User: What surface does the binder cover on this target, an N-acetyltransferase domain-containing protein from Microbacteriaceae?

Target: MLSAAGDLPSGTSDWYRSAKPPHLDLVAWNDGAIEGVVTGTFGFDYRDNPSFDSLELPTGPHAFLTRIYVTPTARRRGVGLDLLEAFADEALARRCAYVAGVVDQSSRHEEREKFFTNTGFVISDDHMIGARATEIIERITQLRR

Starting binder: DDDDREIIILNPGDEKLMEEIVKSLQKKYGGKLEELVEKAKGRLDDDDFYDEDDEFSELLIVLSLFGFFFFFILKN

Advisor: The binder's first strand pairs with the target strand running from L24 to W29, and binder I7 rests against target A28, L83 and A86. The binder's third helix covers target I34, V37 and Y69. All structures and binding effects here are model predictions, so experiments might show something different.

User: What does the first step, E6->K/I9->P/F68->D, do?

Advisor: It is predicted to be neutral, and the starting design remains the parent, the best so far. K6 keeps the backbone hydrogen bond to target W29, which needs no particular side chain. P9 gives up isoleucine's packing against target L24 and L26, and D68 loses a faint touch on target W15. The binder shifts, and new hydrogen bonds to target I34 and R67 may compensate.

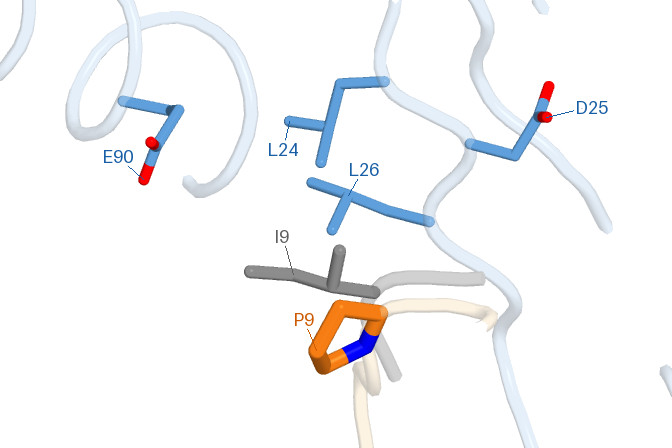
I9->P near target L24, D25 and L26, with the old side chain gray, the new one orange and target residues blue. Dashes in these pictures mark polar contacts in a single prediction; the text follows the consensus of the predictions, so the two can differ.

User: What about L10->F/S57->A?

Advisor: This ranks higher and becomes the parent. F10 keeps leucine's contacts with target D25 but leaves V27, which binder I8 now covers. A57 stays against target T71 and loses P72. Binder D54 and E58 gain hydrogen bonds to the backbone of target T73 and I34, suggesting a better-seated third helix, though neither mutation can be credited alone.

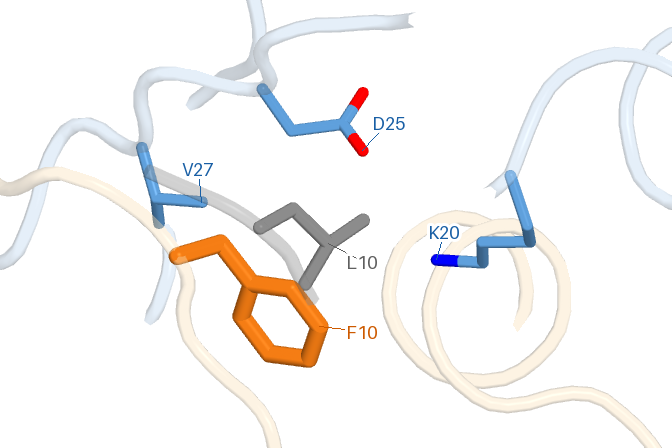
L10->F beside target K20, D25 and V27.

User: And F10->Y/Y50->L/E58->Y?

Advisor: That is a large predicted loss, with no reliable placement of the binder. In the parent, F10 lies against target D25, Y50 has no lasting contact, and E58 sits on target A33 and I34, hydrogen-bonding to the latter's backbone. A bulky ring at 58 might not fit, but the cause is unresolved.

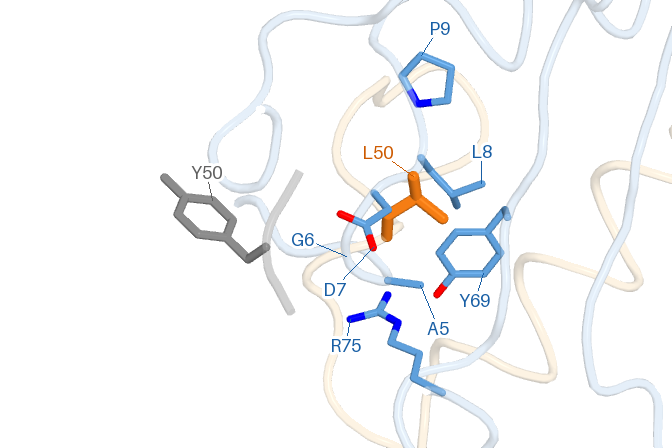
Y50->L overlaid on the parent's pose, near target L8, Y69 and R75.

User: How does N11->S/L17->F/D46->K fare?

Advisor: It is predicted to bind more tightly, so all three mutations carry forward. Positions 11 and 46 make no persistent target contact before or after. F17 reaches target W29, which leucine did not, and pairing these aromatic rings plausibly helps. Binder S64 also gains a backbone hydrogen bond to target K20.

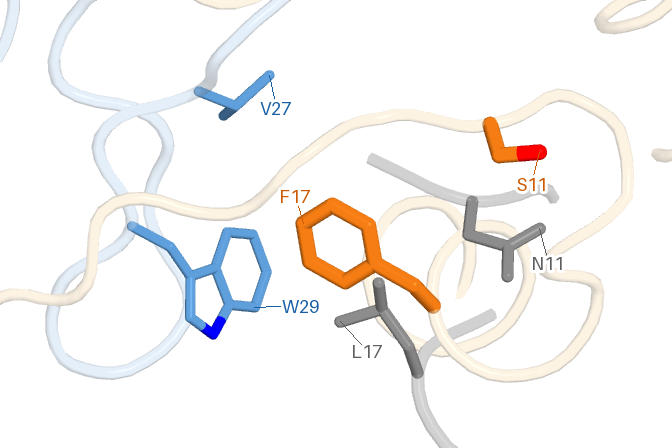
L17->F and N11->S, with target V27 and W29.

User: What happens with I8->W/E58->V?

Advisor: The variant ranks far lower. W8 retains isoleucine's backbone bond to target V27 and its contact with W29. V58 still meets target I34 but cannot supply glutamate's hydrogen bond. Binder I21 and S24 lose hold of target W29 and G32, so the large indole may be crowding the neighboring helix.

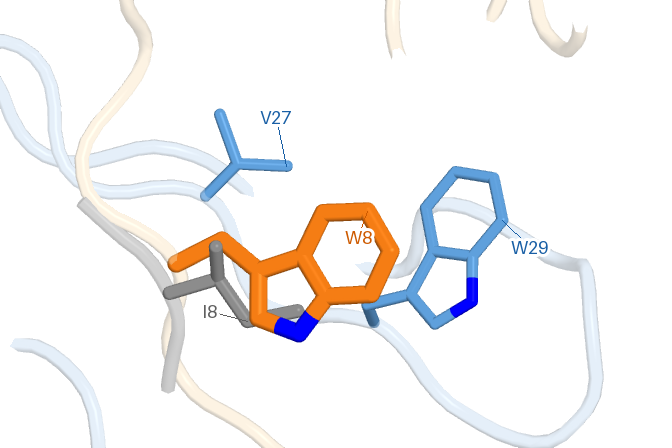
I8->W beside target V27 and W29.

User: And F17->Y/S24->T?

Advisor: The pair is predicted to be deleterious. Y17 loses phenylalanine's contact with target W29, perhaps because its hydroxyl suits that nonpolar spot poorly. T24 leans on target G32 without serine's hydrogen bond to its backbone. Either change could be responsible.

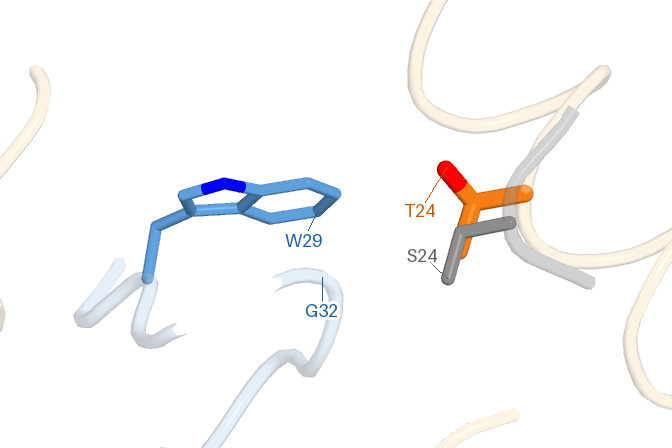
S24->T near target W29 and G32.

User: What does L44->Y/F68->D do?

Advisor: It gives a predicted gain and becomes the parent. Position 44, in the second helix, stays off the target, while D68 only grazes target W15, where phenylalanine was nestled. Those contacts don't explain the gain. The benefit may be indirect, as binder F17 adds target V27 and binder P12 forms a backbone hydrogen bond to target S13.

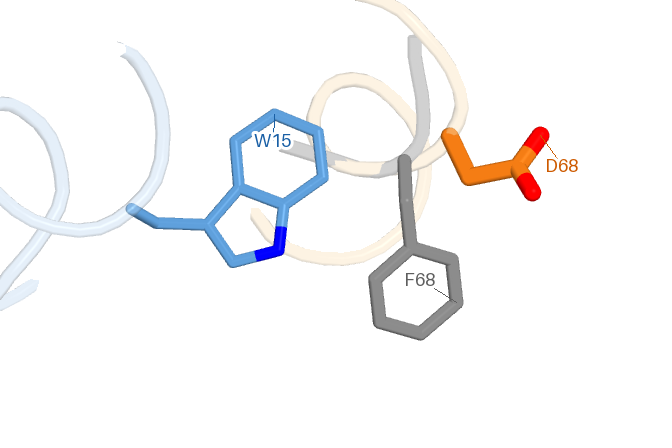
F68->D near target W15, with the old binder overlaid on the new pose.

User: What about G13->Q alone?

Advisor: The ranking is essentially unchanged, and the parent stays. This loop glycine just brushes target R17, and glutamine finds no lasting partner. Binder P12's bond to target S13 disappears, so that bond seems dispensable.

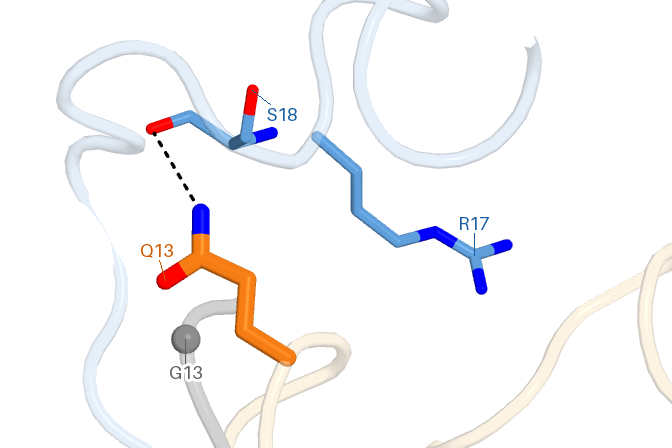
G13->Q near target R17 and S18.

User: And E15->L/D54->N/I61->V?

Advisor: Predicted binding is weaker. L15 loses glutamate's hydrogen bonds to target S13, and N54 leaves target P72 and T73. V61 keeps target I34, V37 and Y69 but no longer reaches G36. Being a carbon shorter, valine may fill that hydrophobic patch less well, though its share of the loss is unknown.

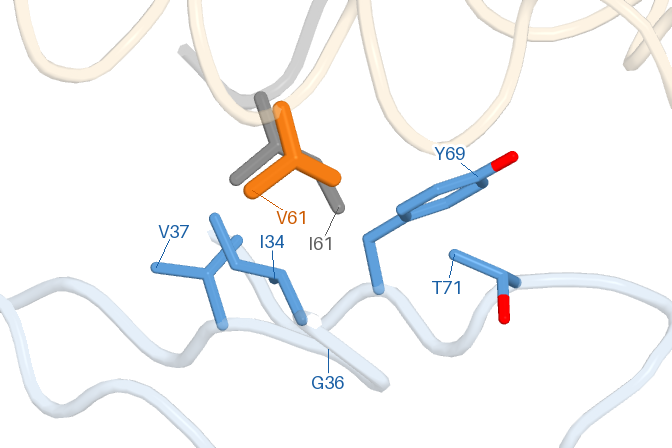
I61->V among target I34, G36, V37 and Y69.

User: How does I7->A/F49->M do?

Advisor: It is predicted to be strongly deleterious. I7 fills a mostly hydrophobic site formed by target L26, A28, D82, L83 and A86. With alanine, the binder adopts a different pose, and A7 merely skims target V70. M49 also loses phenylalanine's contact with target R67. Removing an anchor at 7 is a likely cause, though it is not isolated.

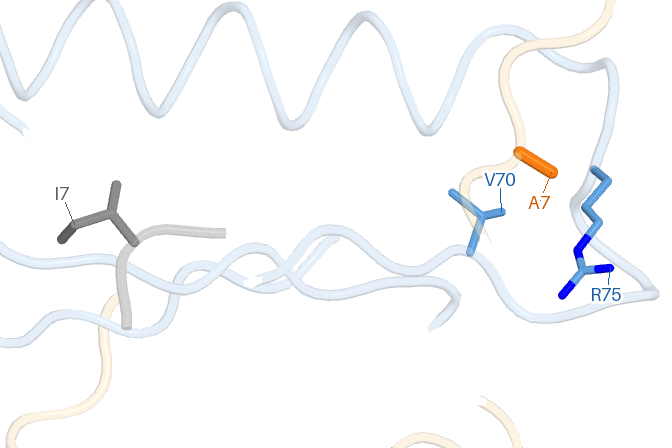
I7->A near target V70 and R75, with the old binder overlaid on the new pose.

User: What about E15->Q/F17->Y?

Advisor: These rank much lower than the parent. Q15 hardly reaches target S13, where glutamate made hydrogen bonds, and Y17 loses both target V27 and W29. Tyrosine has again left the site that phenylalanine occupies, which strengthens the suspicion against its hydroxyl.

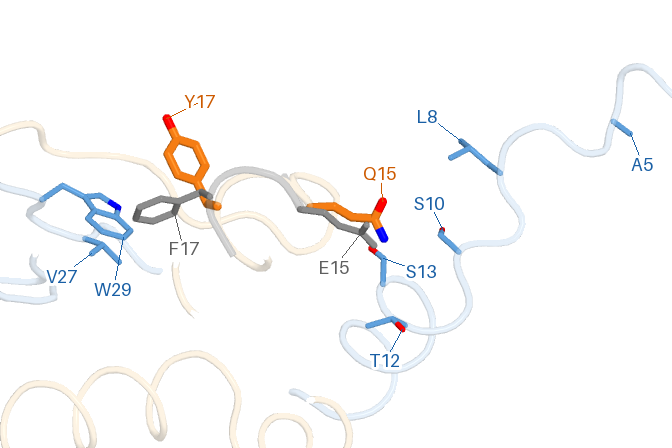
E15->Q and F17->Y, with target S13, V27 and W29.

User: And P12->N/G13->V?

Advisor: The result is a predicted loss. N12 gives up proline's contacts with target S13, Y16 and R17, while V13 only brushes S13 and R17. Binder F17 also slips off target V27. Replacing rigid proline and flexible glycine may reshape the loop leading into the first helix.

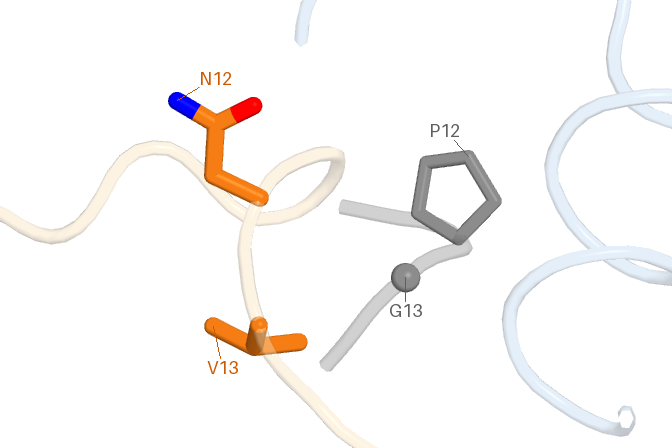
P12->N and G13->V, with the old binder overlaid on the new pose and no target residue close enough to draw.

User: What does I8->F/G67->L do?

Advisor: It is predicted to bind far more weakly. F8 preserves the contacts with target V27 and W29, and position 67 trades a glancing touch on target W15 for one on R17. Nearby, binder I7 loses target L26 and binder F10 loses target Y16. As with tryptophan, a ring at 8 may disturb its neighbors, although losing the loop glycine could also matter.

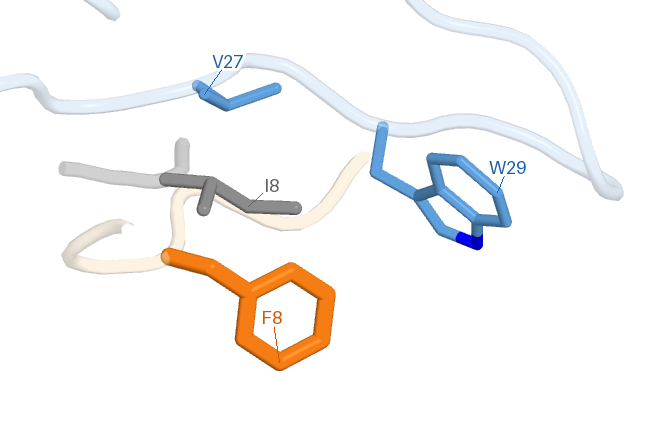
I8->F beside target V27 and W29.

User: How about E6->Y/F17->Q?

Advisor: A large loss is predicted, and the model cannot place the binder with confidence. In the parent, E6 bonds through its backbone to target W29, while F17 covers target V27 and W29. Polar glutamine seems a poor substitute for that ring, but tyrosine's role at 6 remains open.

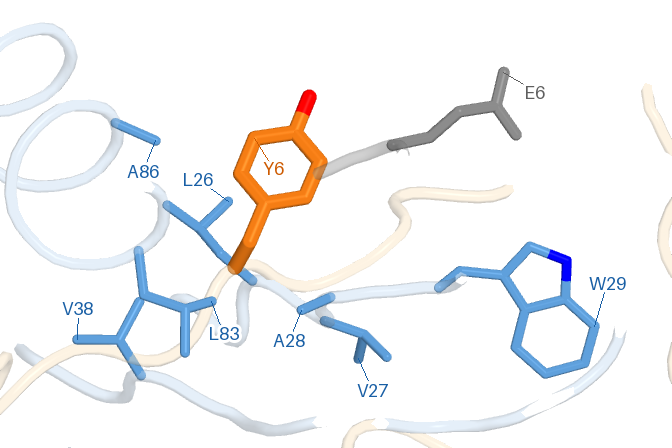
E6->Y overlaid on the parent's pose, near target V27, A28 and W29.

User: And E15->N alone?

Advisor: It is predicted to be neutral, so the parent stays. Asparagine loses glutamate's hydrogen bonds and packing at target S13 with no evident cost. This suggests that the earlier losses involving position 15 owe more to the accompanying mutations.

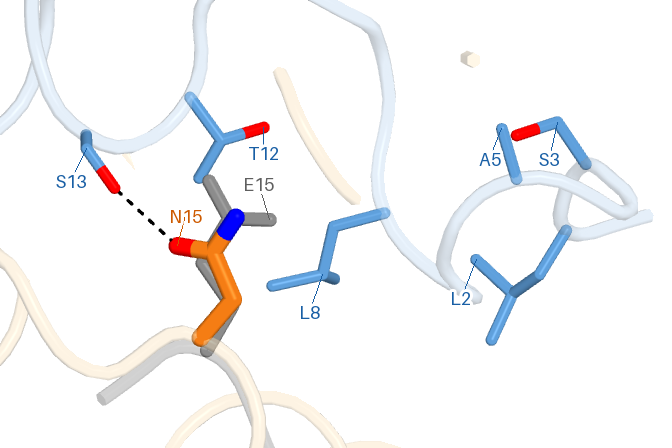
E15->N near target L8, T12 and S13.

User: What happens with D51->T?

Advisor: This mutation is predicted to be beneficial and is kept. The loop aspartate has no stable target contact, whereas threonine lightly touches target Y69, P72 and R75. Binder F49 gains a backbone hydrogen bond to target Y69, and binder Y50 settles against target R108. An uncharged, branched side chain may help this acidic loop lie closer.

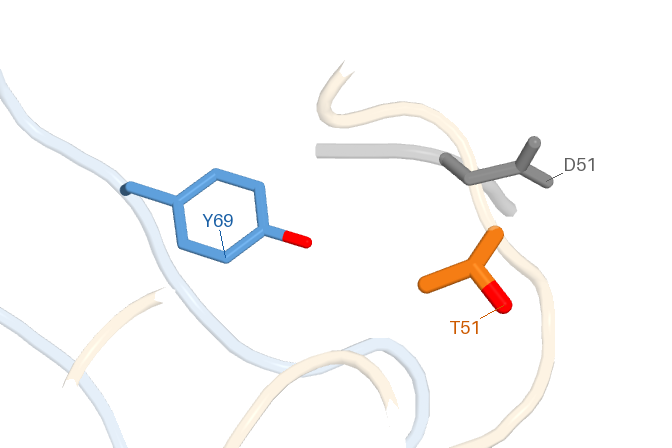
D51->T near target Y69, with the old binder overlaid on the new pose.

User: Which design is best overall, and what does this target want?

Advisor: The best carries L10->F/N11->S/L17->F/L44->Y/D46->K/D51->T/S57->A/F68->D. It ranks far higher than the start, and its interface is predicted with confidence.

Final binder: DDDDREIIIFSPGDEKFMEEIVKSLQKKYGGKLEELVEKAKGRYDKDDFYTEDDEFAELLIVLSLFGDFFFFILKN

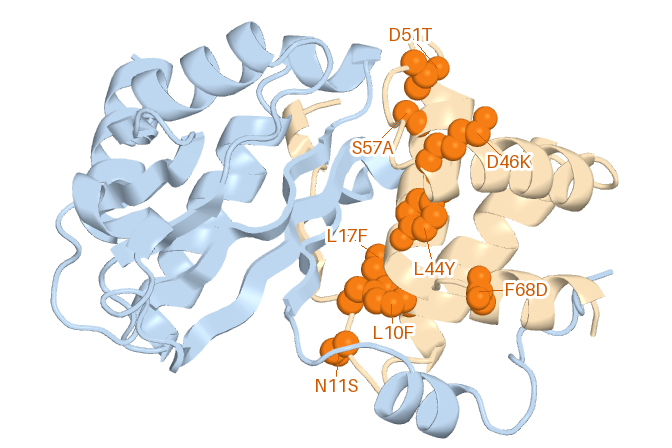
The final complex, with the target pale blue, the binder pale orange and side chains that differ from the start as orange spheres.

The predictions favor a binder strand paired with target D25, V27 and W29, with I7 filling the hydrophobic site beside L83 and A86 and a compact I8 next to W29. Binder D2 and R5 add salt bridges, to target R77 and to E35 and D82 respectively. Phenylalanine suits binder position 17, over target V27 and W29, and F10 and P12 cover target Y16.

In the third helix, the favored designs keep hydrophobic I61 on target I34, V37 and Y69, with E58 hydrogen-bonding to the I34 backbone. Threonine is preferred to aspartate at binder position 51, while Q13 and N15 are each tolerated.

The predictions argue against alanine at binder position 7, aromatic rings at 8, polar groups at 17 and replacing E58, although each of these warnings rests on steps with more than one mutation.